Binder design against a cyanobacterial DUF1232 protein

The target is a DUF1232 domain-containing protein from Cyanophyceae. Its site combines loops bearing proline, methionine and isoleucine with several acidic residues, one of which ends the chain.

Target sequence: MQLNLLVLPEGLDRTLTDALTLCAQQSDPIDLTYLDDRIQAHLQRARFAAQTNPMVNVALVEAIAATYTHLLSRWSTLTDLATPWLKGAMLYFVETDDDDPDFDSPIGFEDDVEVLNACLRMAGLEELCLSPEDFD

The starting design is a 90-residue minibinder that meets this site with its second and third helices.

Starting sequence: NPEFERLIRFIIRLYKKPRDRRARRILQRYIRLLIRSNSDDGKYKVVENFLDFFKKNEPFRKRRKSPRGGELIRLMEEVLEEYRRRRRRQ

A model of the two together, with the target as the first chain:
Amino acid sequence: MQLNLLVLPEGLDRTLTDALTLCAQQSDPIDLTYLDDRIQAHLQRARFAAQTNPMVNVALVEAIAATYTHLLSRWSTLTDLATPWLKGAMLYFVETDDDDPDFDSPIGFEDDVEVLNACLRMAGLEELCLSPEDFD
Amino acid sequence: NPEFERLIRFIIRLYKKPRDRRARRILQRYIRLLIRSNSDDGKYKVVENFLDFFKKNEPFRKRRKSPRGGELIRLMEEVLEEYRRRRRRQ
């Protein structure tokens, strides 16, 4: 499935839009079971890091993961417009470099929330949007 | 600990003044991390992280060069120095 580049998620700065778009463009061949496994692995990495690192906002990471797990459980109900972008958002969330700054920043996962929320709005699911302040 | 209370009050003043949403959110998060930590060692780890973050990161570039930014840096350094002094005596 190819993205319609004329319809982009709104409310993201250029850097986040570009990163999300790259992830979404690569999303078509990716299996939902693979994404679920990567989300759980990422959550476990964050939980492990939080044992010694107070900067890791584990409550926020848990909320993001739970939101994606919920979306995966109802995937067939999502629009064709939104599904490539939601897959891209999941890829963005689980994609890590060896020097991932999310674990060293006090707001390290808040870009992930912006990306998730933009895709949720595109999907007509604004009620599922997260507010990072709720997880402080 | 009166040193953490003074630090928190100073951060709150900075939090209320910045129009930059990102800087304001970062300050809010650090305040909540300091309040939620149940141990002095935990609080000192948060202060160490904040000092390093404040000195090195873009959202605070102008602030760390301002008089109020300089005061915040000195206050954080005082908190860390007092902690190290206490550790050496024990």

All structures and binding outcomes here are predictions drawn from modelled interfaces, not measurements. Each variant is built on and compared with the baseline, the best design so far. Residues belong to the binder unless marked as the target's.

1. Arg25→Lys + Ile26→Lys + Lys45→Pro + Asn49→Phe. In helix 2, Arg25 forms salt bridges with target Glu110 and Asp136, and Ile26 rests against target Ile107. In helix 3, Lys45 and Asn49 meet target Pro54 and Met55, respectively. The predicted result is a large loss of binding relative to the baseline. The variant has no reliable placement on the target. A proline within a helix and a charge beside a nonpolar residue are both plausible causes.

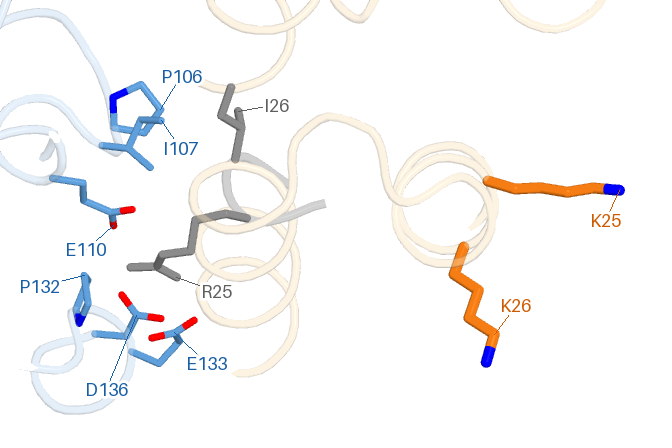
Arg25→Lys and Ile26→Lys overlaid on the baseline pose near target Ile107, Glu110 and Asp136, with old side chains gray, new ones orange and target residues blue. Each close-up shows one of several predicted models, with close polar atoms joined by dashes; the discussion ignores those that don't recur across predictions.

2. Arg25→Phe + Arg32→Tyr + Arg36→Lys + Val46→Gln. All three arginines reach target Asp136 from helix 2, while Val46 in helix 3 touches target Pro54. These substitutions are expected to make the binder far inferior to the baseline. Its new contacts are uncertain, but neutral aromatic rings cannot replace the salt bridges of Arg25 and Arg32, which probably contributes.

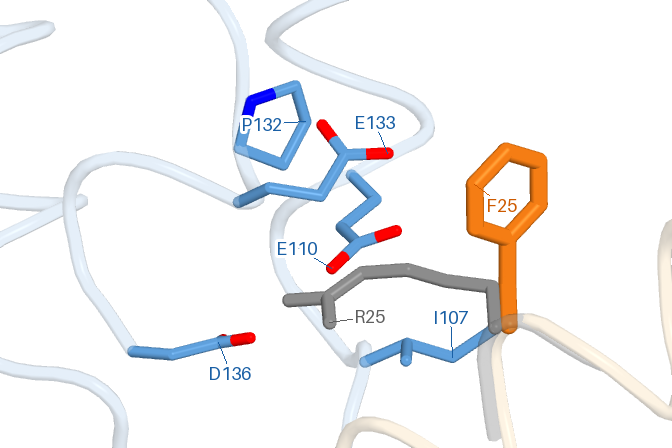
Arg25→Phe overlaid on the baseline pose near target Glu110, Glu133 and Asp136.

3. Arg25→Ile + Ile26→Leu. Besides its salt bridges, Arg25 lies against target Glu133, and Ile26 contacts target Ile107. Computed binding comes out much weaker than for the baseline, without a dependable bound arrangement. Since leucine keeps position 26 nonpolar, the lost charge at 25 is the likelier cause, though shape at 26 could matter too.

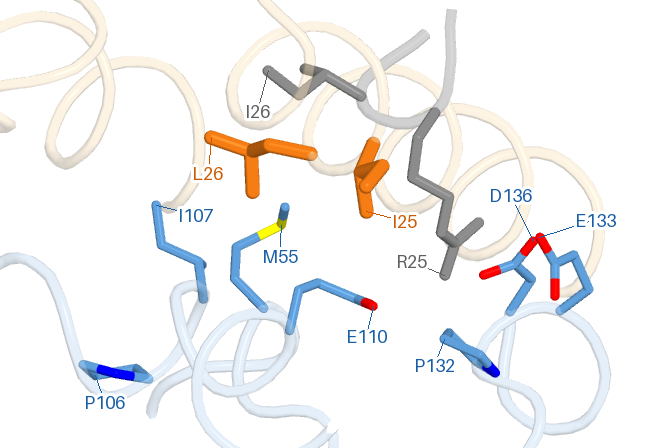
Arg25→Ile and Ile26→Leu beside target Pro106, Ile107, Glu110 and Asp136.

4. Leu33→Gln + Lys45→Glu. Leu33 in helix 2 covers target Met55, and Lys45 lies along target Pro54. The prediction is a large loss against the baseline, and the binding geometry is unresolved. Glutamine may be too polar a partner for methionine, and glutamate reduces the binder's positive charge opposite an acidic target.

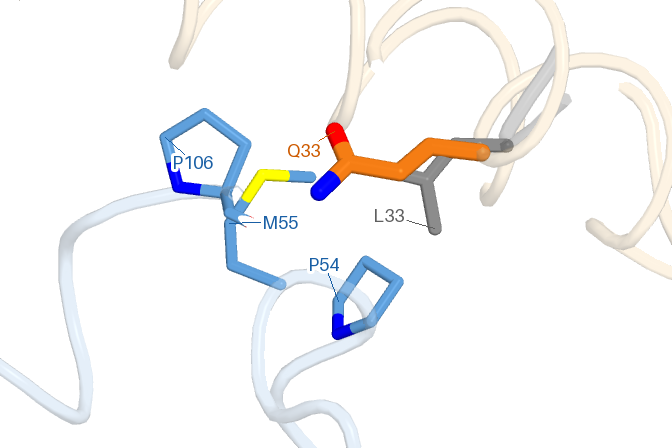
Leu33→Gln overlaid on the baseline pose near target Pro54, Met55 and Pro106.

5. Arg22→Asn + Arg25→Phe + Arg32→Val + Leu33→Glu. Along helix 2, Arg22 grazes target Ile107, Arg25 and Arg32 pair with target acids, and Leu33 meets target Met55. In modelled binding, this variant is far inferior to the baseline. No contacts can be trusted, but removing three positive charges and adding a negative one probably undermines attraction to the site.

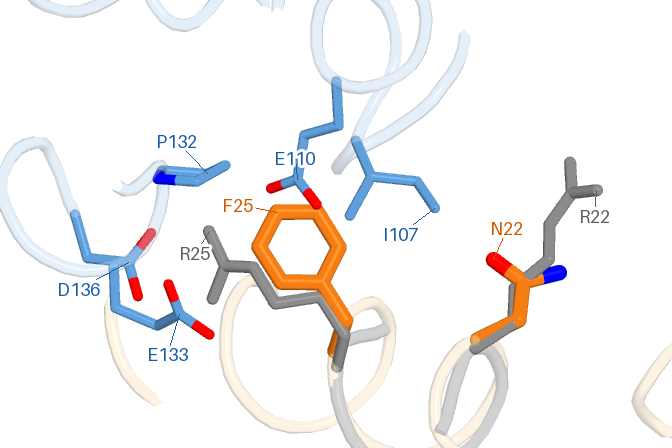
Arg22→Asn and Arg25→Phe overlaid on the baseline pose near target Ile107, Glu110 and Glu133.

6. Arg25→Phe + Arg32→Glu. Both arginines form salt bridges with target Asp136, and Arg25 also pairs with target Glu110. Predicted binding comes out far weaker than for the baseline, with no clear docking position. Leu33 is intact this time, so disturbing these two arginines appears sufficient, perhaps aggravated by repulsion between Glu32 and target Asp136.

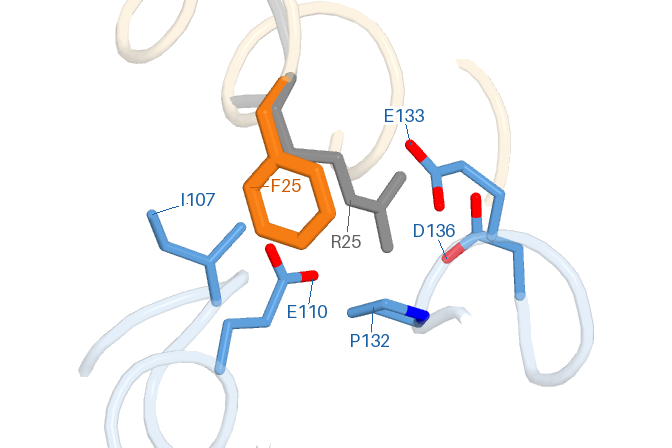
Arg25→Phe overlaid on the baseline pose beside target Glu110, Pro132, Glu133 and Asp136.

7. Arg29→His + Tyr30→Ala + Leu33→Phe + Phe53→Tyr. Arg29, central in helix 2, hydrogen-bonds to the backbone of target Pro106 and pairs with target Asp136. Tyr30 spans target Met55 and Pro106, joined by Leu33 at the methionine and helix 3's Phe53 at the proline. The computed result is a loss relative to the baseline. The new interface is poorly defined; histidine's shorter reach and the removal of the Tyr30 ring are reasonable suspects.

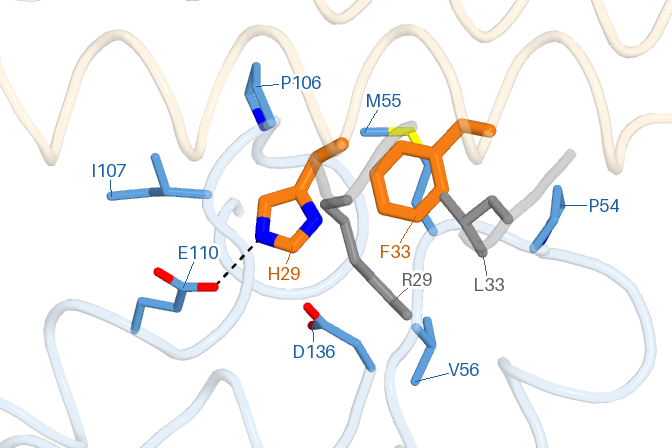
Arg29→His and Leu33→Phe beside target Met55, Pro106 and Asp136.

8. Gln28→His + Arg29→Gln + Tyr30→Ile + Leu33→Val. Gln28 skims target Glu133 and Asp136, while the other three cover the target loops around Met55 and Pro106. The changes are predicted to leave the binder inferior to the baseline. Its placement is again unreliable. Glutamine lacks the charge of Arg29, and the smaller, beta-branched isoleucine and valine may both cover the loops less well and destabilize the helix.

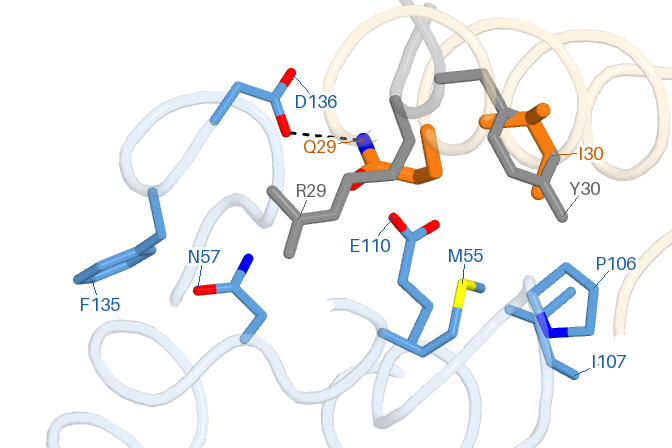
Arg29→Gln and Tyr30→Ile beside target Met55, Asn57, Pro106 and Asp136.

9. Lys45→Arg + Phe53→Met. These helix 3 residues touch target Pro54 and Pro106, respectively. Modelled binding comes out about equal to the baseline, so the starting design stays. Arg45 contacts target Asn53 and Pro54 and hydrogen-bonds to the backbone of target Thr52, while Met53 keeps the contact with target Pro106. Arg29 and Arg32 lose their salt bridges to target Asp136, so gains and losses may cancel.

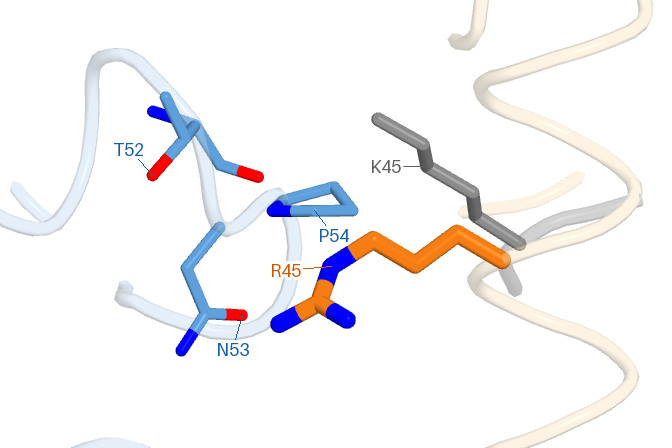
Lys45→Arg beside target Thr52, Asn53 and Pro54.

10. Tyr30→Gln + Phe53→Glu. Both rings lie against target Pro106, and Tyr30 also reaches target Met55. The predicted result is a large loss relative to the baseline, with no trustworthy model of the complex. Aromatic faces fit well against proline rings, and polar or charged replacements probably leave this nonpolar patch poorly covered.

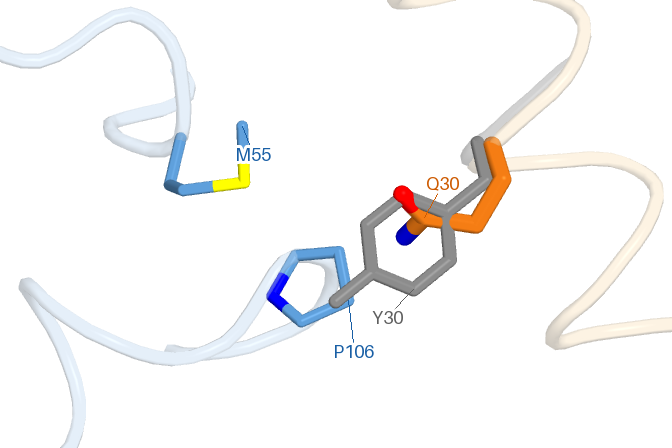
Tyr30→Gln overlaid on the baseline pose near target Met55 and Pro106.

11. Arg25→Lys + Arg36→Leu. Arg25 links target Glu110 and Asp136, and Arg36 hydrogen-bonds to the latter's backbone. The pair is expected to make binding far inferior to that of the baseline. New contacts cannot be assigned. Lysine keeps the charge but may not span two acids as arginine's broad guanidinium group does, although Leu36 could also be responsible.

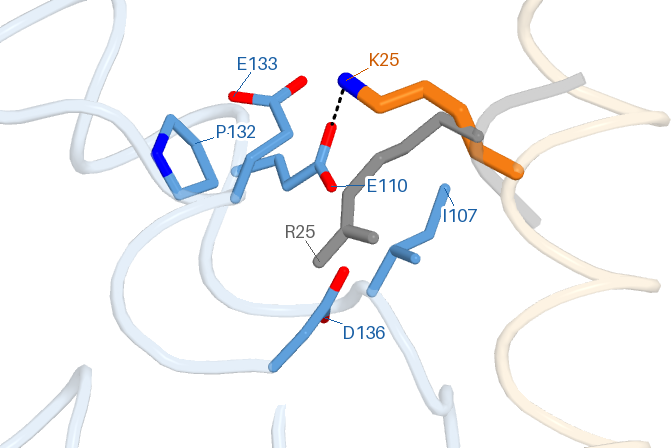
Arg25→Lys beside target Glu110, Glu133 and Asp136.

12. Arg25→Tyr + Arg29→Ser. These arginines, a helical turn apart, share target Asp136, and Arg29 also touches target Asn57, Pro106 and Ile107. Computed binding comes out much weaker than for the baseline, and the binder's position is uncertain. The likely problem is that neither replacement is charged and serine has little reach.

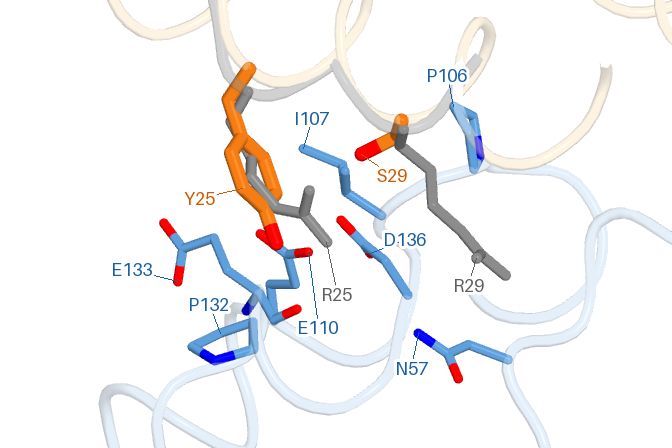
Arg25→Tyr and Arg29→Ser overlaid on the baseline pose near target Pro106, Glu110 and Asp136.

13. Gln28→Glu + Phe53→Tyr. Gln28 only brushes target Glu133 and Asp136, and Phe53 sits against target Pro106. The prediction is a gain in binding, and this variant becomes the baseline. Tyr53 keeps the proline contact, which Ile26 now shares. However, Glu28 puts a negative charge near target Asp136, Arg25 loses its packing against target Glu110, and Arg29 loses both its salt bridge and its contact with target Ile107. Better coverage of the proline may help, but the contacts do not readily explain the gain.

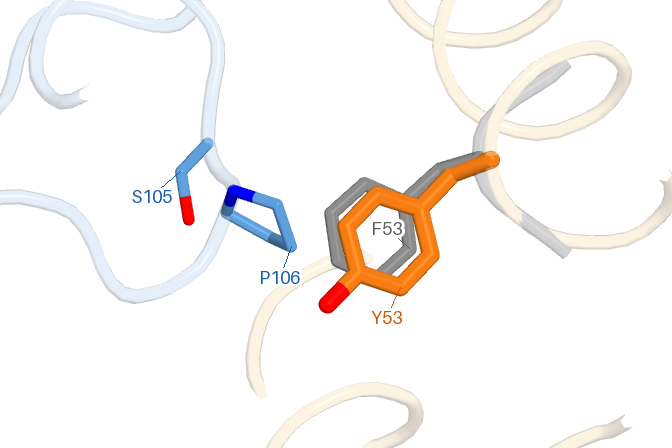
Phe53→Tyr beside target Ser105 and Pro106.

14. Arg29→His + Asn49→Val. In the new baseline, Arg29 and Asn49 hydrogen-bond to the target backbone at Pro106 and Asp104, respectively, and Asn49 also touches target Met55. In predicted binding, the variant is far inferior to the baseline. No dependable pose emerges. Valine's side chain cannot form a hydrogen bond and histidine may fall short, so both links to this target loop could be lost.

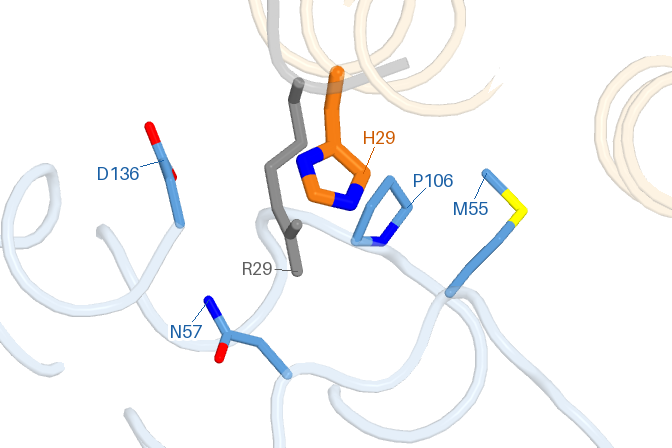
Arg29→His beside target Met55, Asn57, Pro106 and Asp136.

15. Arg32→Lys + Arg36→Lys. Both arginines now rest against target Asp136 without forming salt bridges. Modelled binding comes out stronger than for the baseline, and both substitutions carry forward. Lys32 forms a salt bridge with target Asp136, while Lys36 retains only a glancing contact. Arg29 regains its bridge to that aspartate and leaves target Asn57. Improved charge pairing at the target's chain end is a plausible reason.

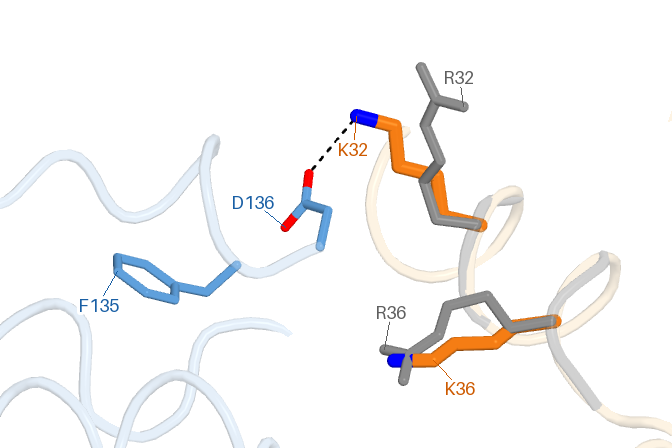
Arg32→Lys and Arg36→Lys beside target Phe135 and Asp136.

16. Pro18→Ala + Arg22→Lys + Lys55→Leu + Arg61→Glu. Arg22 lightly contacts target Ile107 and Asp111. Pro18 in a loop, Lys55 in helix 3 and Arg61 in helix 4 have no consistent partner on the target. The computed result is a gain over the baseline, and all four are kept. Lys22 still grazes target Ile107 and the others remain outside the interface, so direct contacts do not account for the improvement.

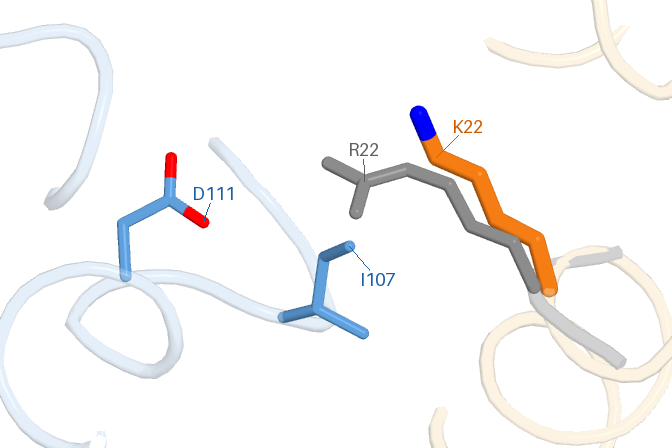
Arg22→Lys beside target Ile107 and Asp111.

The best design is variant 16, which has a confidently modelled interface and is predicted to bind far better than the start. It carries Pro18→Ala + Arg22→Lys + Gln28→Glu + Arg32→Lys + Arg36→Lys + Phe53→Tyr + Lys55→Leu + Arg61→Glu.

Final sequence: NPEFERLIRFIIRLYKKARDRKARRILERYIKLLIKSNSDDGKYKVVENFLDYFLKNEPFEKRRKSPRGGELIRLMEEVLEEYRRRRRRQ

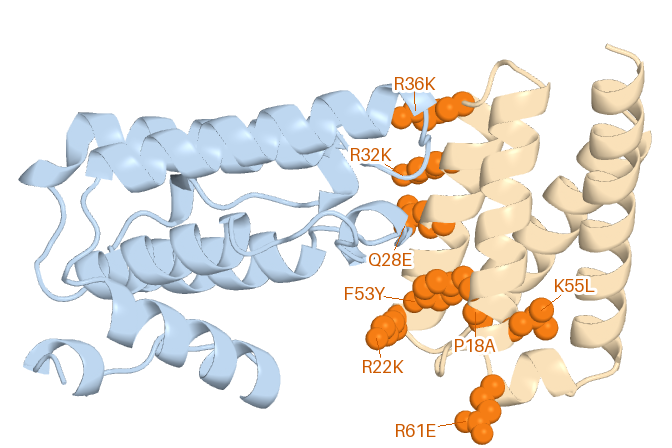
The final complex, with the target pale blue, the binder pale orange and side chains that differ from the start as orange spheres.

The predictions favor a positively charged face on helix 2: Arg25 between target Glu110 and Asp136, Arg29 linking target Asp136 to the backbone of target Pro106, and Lys32 also pairing with that aspartate. Lysines at 32 and 36, taken together, are preferred to arginines. Over target Pro54, Met55, Pro106 and Ile107, the favored cover is nonpolar or aromatic, supplied by Ile26, Tyr30, Leu33, Val46 and Tyr53. Lys45 and Asn49 add hydrogen bonds to the target backbone at Thr52 and Asp104, and arginine at 45 with methionine at 53 appears tolerated.

Every variant combines substitutions, so preferences at single positions remain inferences. Within that limit, the predictions argue against replacing Arg25, even with lysine, replacing Arg29 or Asn49, removing the positive charge at 32 or 45, and exchanging the nonpolar cover for lysine, glutamine or glutamate.